Designing a minibinder against a PilZ domain-containing protein

The target is a PilZ domain-containing protein from Thalassoglobus.

Target sequence: MSSSSKSTSETSTPVCRRKGERSPLPVEVKILVAERAISGIVRDVTMDTKGGGHAIGISLMHFEPLSVDSEYVCQTVTQVKQLPGEFKVQVRWCRYFEDEAFVSGGIIQ

Starting binder: MSKRKERRKDLRKFGRIMTKLLIEQGYSLNPNFKTGKGVFSKQYLNALARVYKDYVKRKYNVDLSVEEIIESFLKSIQ

Nothing here is measured; all structures and effects on binding are computed predictions.

Problem 1. Say whether K37R with V51N raises the starting binder's predicted binding.

Solution. It doesn't; it lowers it. Binder loop position 37 touches target P24 either way. In helix 2, V51 rests against target E28, S39, G40 and F63, whereas asparagine hydrogen-bonds to the G40 backbone but loses E28 and F63. A polar group may suit this partly greasy spot poorly, though neither mutation is tested alone. The starting binder remains the working design, the baseline for each round until something beats it.

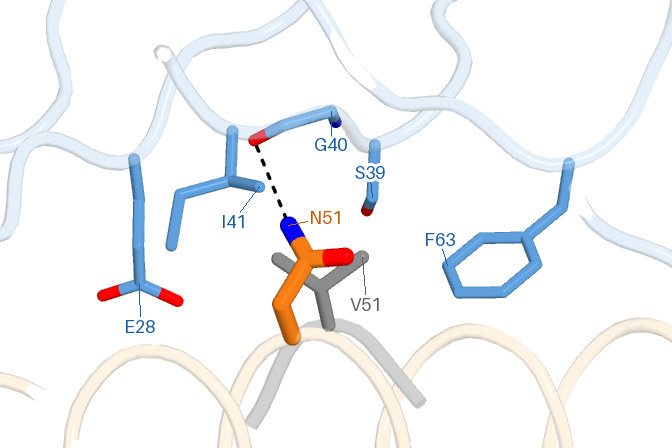
V51N near target E28, S39, G40 and F63, with the old side chain gray, the new one orange and target residues blue. In every panel, a dashed line is a polar contact in that particular model; the text goes by what most predictions agree on, which may be fewer bonds.

Problem 2. Weaker or stronger in prediction: the binder with I17Y and K37M?

Solution. Much weaker, so both are dropped. In helix 1, I17 nestles among target M61, F63, F97, E98, D99 and A101. Tyrosine loses F97, and nearby binder R16 and K20 stop packing against target E98, which suggests crowding. M37 also loses target P24, so the blame may be shared.

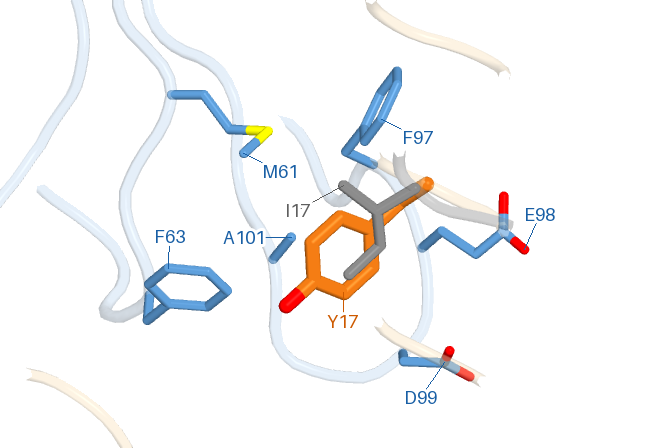
I17Y among target M61, F63, F97 and A101.

Problem 3. Should I prioritize Y44Q with A47G when choosing which binders to make?

Solution. No, deprioritize the pair; predicted binding falls. In helix 2, Y44 covers target P26 and I41, while glutamine keeps only P26. A47 also leans on I41, which glycine merely grazes. Both mutations plausibly uncover the same hydrophobic patch.

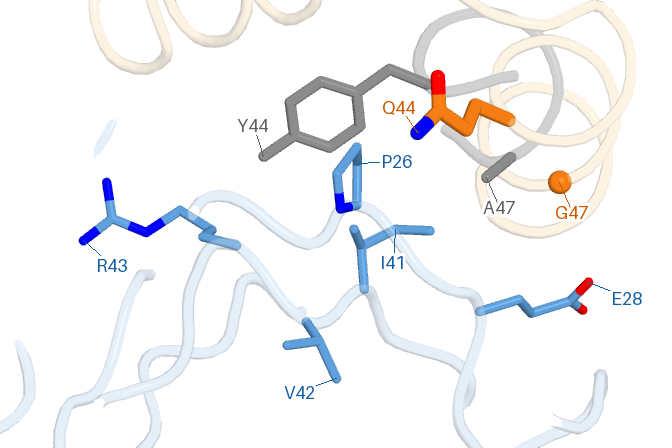
Y44Q and A47G beside target P26, E28 and I41.

Problem 4. Say whether I17R, L21I, Y27H and Q43F together raise predicted binding.

Solution. They don't; they lower it sharply and are discarded. No reliable complex emerges, so the new contacts are unknown. Binder I17 and L21 normally share target M61 and F97, while Y27 and Q43 make little or no contact. Burying arginine's charge at 17 is a plausible but unproven cause.

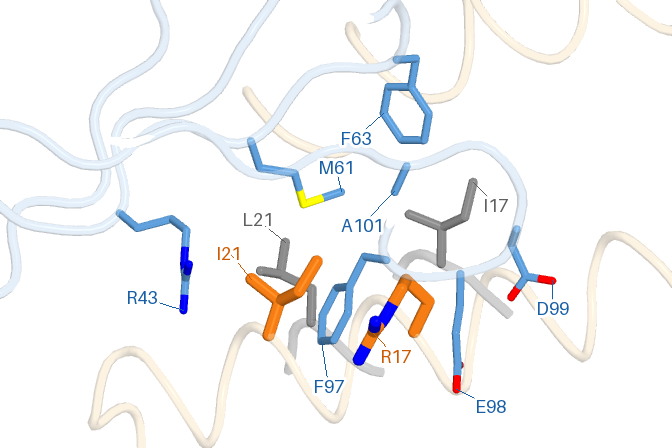
I17R and L21I with target R43, M61, F63 and F97.

Problem 5. Is the binder with R58E predicted to be weaker or stronger?

Solution. Stronger, and R58E enters the working design. In helix 2, R58 hydrogen-bonds to the backbone of target A37 but sits near the similarly positive target K30. Glutamate makes no lasting contact, so the benefit probably comes from relieving repulsion. Elsewhere, binder Q43, Y44 and L48 gain packing against target P26, P24 and F63, respectively.

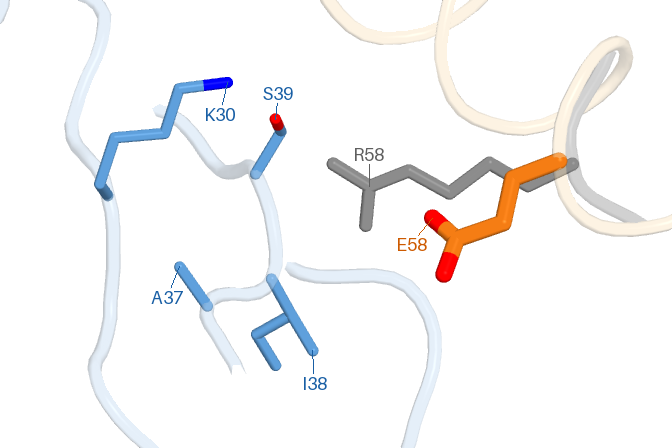
R58E near target K30, A37 and S39.

Problem 6. Should I prioritize Q25M with Y55F?

Solution. Yes; predicted binding rises, and both are carried forward. In helix 1, Q25 only skims target P24, R43 and D44, whereas methionine settles against R43. In helix 2, F55 keeps tyrosine's packing against target F63 and E100 but gives up its hydrogen bond to E100. Nonpolar packing may explain the gain, though neither mutation can be credited alone.

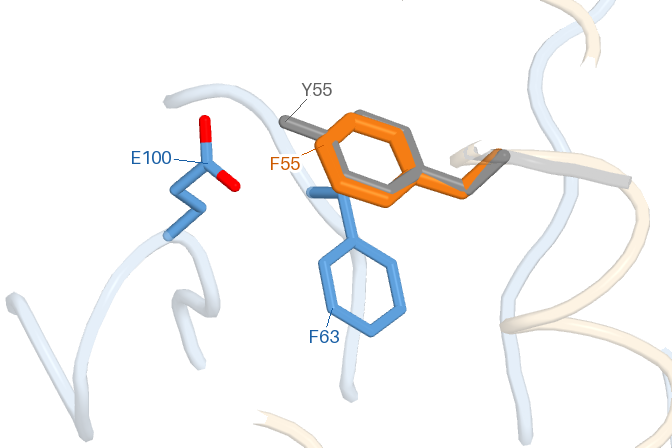
Y55F beside target F63 and E100.

Problem 7. Say whether A47V raises predicted binding.

Solution. It doesn't; predicted binding is about flat, so A47 stays. Alanine brushes target P26, E28 and I41, while valine presses against these and V27. The added contact brings no clear benefit here.

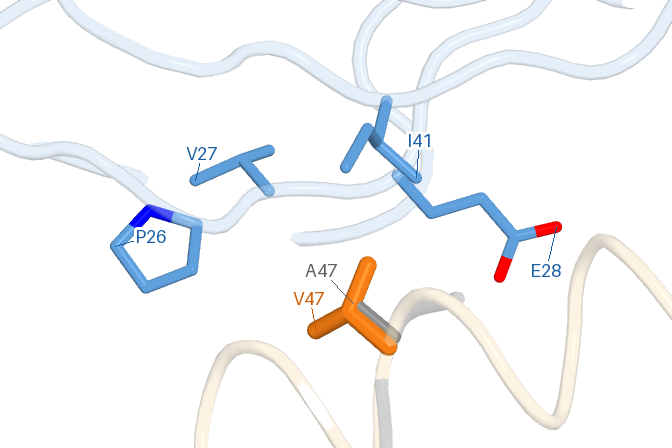
A47V with target P26, V27, E28 and I41.

Problem 8. Weaker or stronger, as modelled: the binder with F40Y?

Solution. Weaker, so F40 stays. Neither side chain at this binder loop position holds a contact with the target, leaving the loss unexplained.

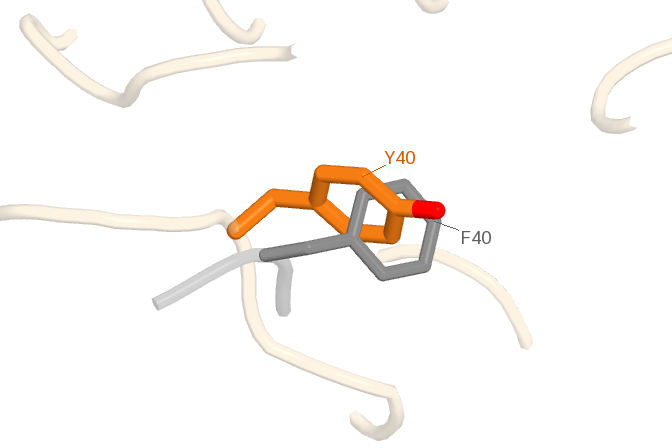
F40Y, with no target residue close enough to draw.

Problem 9. Should I prioritize a binder carrying G15A, T35S, K53Q and E67D?

Solution. No, set it aside; predicted binding falls. These positions, in helix 1, a loop, helix 2 and helix 3 respectively, have no persistent target contact before or after. Binder L48 loses target F63, while D54 gains a hydrogen bond to target S39. The effect is presumably indirect and cannot be traced to one mutation.

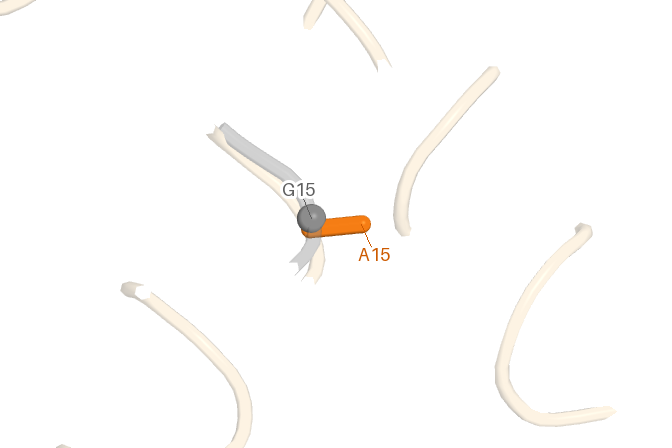
G15A, with no target residue within drawing range.

Problem 10. Say whether K13M, Y44F, A47V and V51A together raise predicted binding.

Solution. They do, and all four join the working design. In helix 1, M13 keeps target D99 and replaces lysine's salt bridge to E100 with packing. F44 loses a hydrogen bond to the target R43 backbone but adds L25 and I41 to its contacts with P24, P26 and R43. V47 engages target P26, V27 and I41, while the smaller A51 retains only G40, and binder L48 loses target F63.

Fuller hydrophobic coverage around target P26 and I41 may outweigh these losses. Since A47V alone changes little, the gain appears to need at least one of its companions.

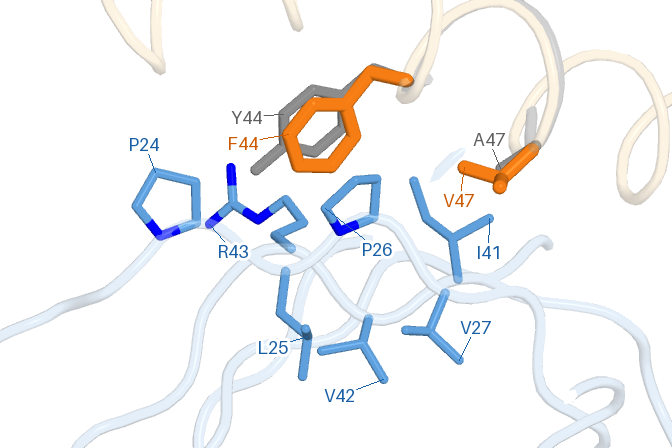
Y44F and A47V against target P24, L25, P26, V27 and I41.

Problem 11. Is the binder with D54S expected to be weaker or stronger?

Solution. Neither, so D54 stays. This helix 2 aspartate forms a salt bridge with target K30 but lies near the negative E28. Serine only grazes those residues and S39. Losing an attraction and a repulsion together may roughly cancel out.

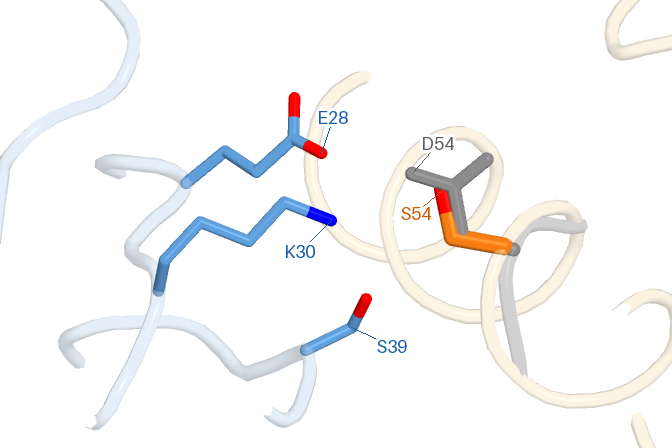
D54S near target E28, K30 and S39.

Problem 12. Should I prioritize Y27F?

Solution. There is no particular reason to; predicted binding is essentially unchanged, and Y27 stays. Removing the hydroxyl turns this loop residue's glancing contact with target P24 into packing, apparently too small a change to matter.

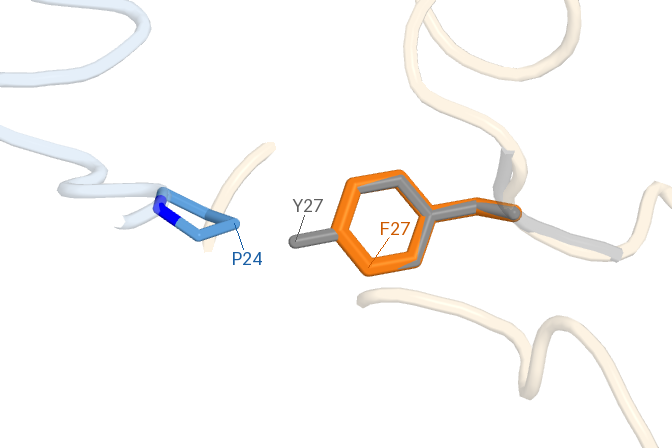
Y27F beside target P24.

Problem 13. Say whether L21V, Y27L, F44I and D54Q together raise predicted binding.

Solution. They don't; they lower it greatly, and none is kept. The variant cannot be placed reliably on the target. Shortening binder L21 may loosen its hold on target R43, M61 and F97, and removing the F44 ring may uncover target P26 and I41. The four effects cannot be separated.

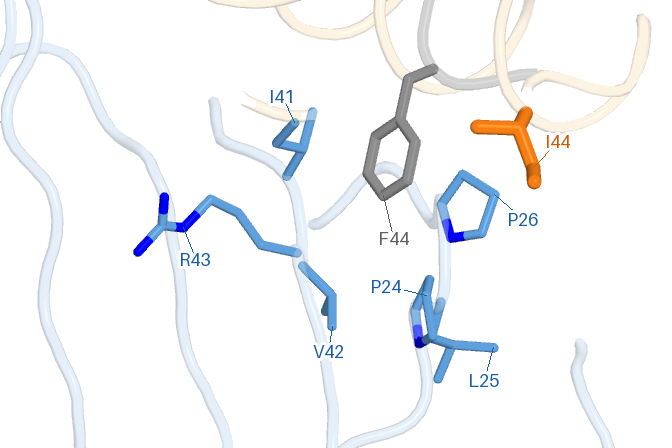
F44I laid onto the earlier design's pose, near target P24, P26, I41 and R43.

Problem 14. Weaker or stronger in prediction: the binder with E24W?

Solution. Far weaker, so E24 stays. This helix 1 glutamate forms salt bridges with target R43 and R95 and touches F97. Tryptophan contacts target R43, S59, L60, F97 and V103 and makes a backbone hydrogen bond with R43, yet forfeits both bridges. Binder I17, L21 and M25 also lose target F97, R43 and P24, respectively. Lost charge pairing and disruptive bulk probably both contribute.

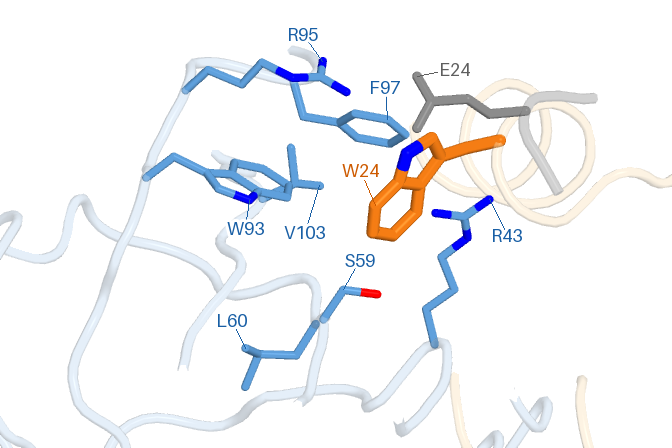
E24W among target R43, S59, L60, R95, F97 and V103.

Problem 15. Should I prioritize the combination of F44N, N46V, R50G and F55Y?

Solution. No, leave it out; predicted binding falls steeply. Of the broad target patch under F44, asparagine keeps only P26. Glycine removes binder R50's salt bridge to target E28. Position 46, also in helix 2, has no stable contact either way, and Y55 regains its hydrogen bond to target E100. The losses at 44 and 50 are the likeliest causes, though neither is isolated.

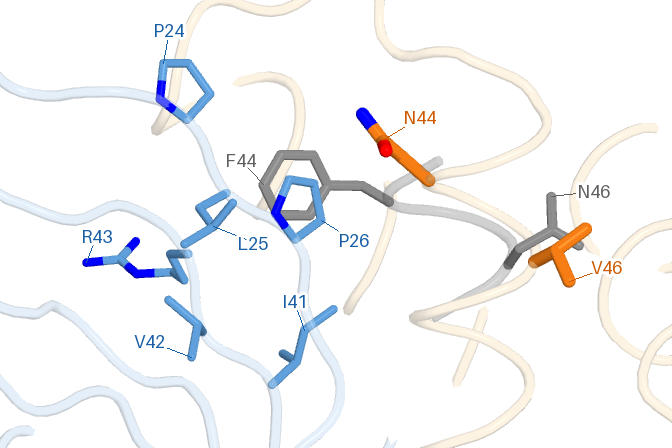
F44N and N46V with target P24, P26, I41 and R43.

Problem 16. Say whether K3E with D54S raises predicted binding.

Solution. It doesn't; the prediction hardly moves, and neither is adopted. Position 3 in helix 1 has no lasting target contact with either charge. S54 again sheds both the attraction to target K30 and the repulsion from E28.

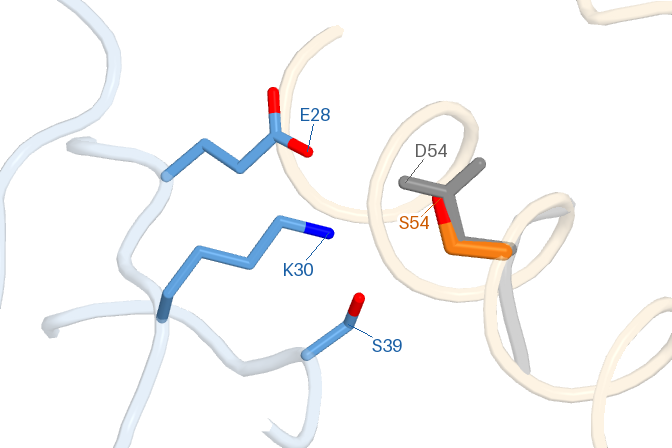
D54S beside target E28, K30 and S39.

Problem 17. Weaker or stronger, as computed: the binder with E67D?

Solution. Neither, so E67 stays. This helix 3 mutation preserves the charge, and neither side chain engages the target.

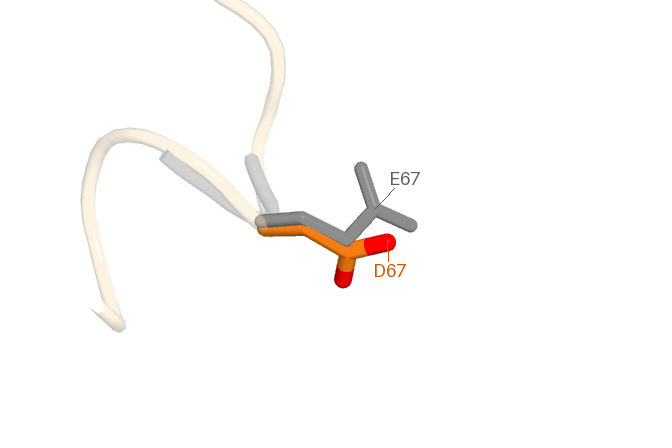
E67D, with no target residue near enough to show.

The best design carries K13M, Q25M, Y44F, A47V, V51A, Y55F and R58E. It is predicted to bind far better than the starting binder, with a confidently modelled interface.

Final binder: MSKRKERRKDLRMFGRIMTKLLIEMGYSLNPNFKTGKGVFSKQFLNVLARAYKDFVKEKYNVDLSVEEIIESFLKSIQ

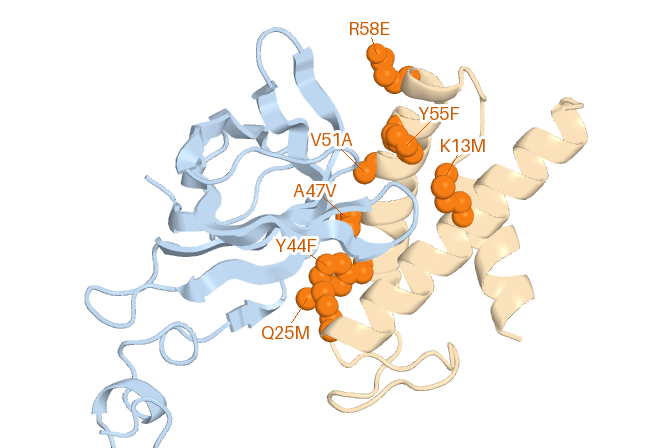
The whole final complex, with the target pale blue, the binder pale orange and side chains that differ from the start as orange spheres.

The predictions favor two binder helices laying nonpolar side chains across the target's strands, flanked by matched charges. On helix 1, they favor aliphatic I17 and L21 against target M61 and F97, and an acidic residue at 24 to meet target R43 and R95. Binder R16 and K20 pair with target D99 and E98, while methionines at 13 and 25 add packing.

On helix 2, they favor an aromatic ring at 44 over target P26 and I41, supported by nonpolar residues at 47 and 48, with a small nonpolar one at 51. Binder Y52 and F55 cover target F63, R50 pairs with target E28, and position 58 does better with glutamate than arginine near target K30.

The predictions argue against trading binder E24 for a bulky neutral residue, and against tyrosine at 40. Less certainly, because these mutations come in groups, they disfavor a large or charged residue at 17, a beta-branched one at 21, losing the ring at 44, glycine at 47 or 50, and a polar residue at 51.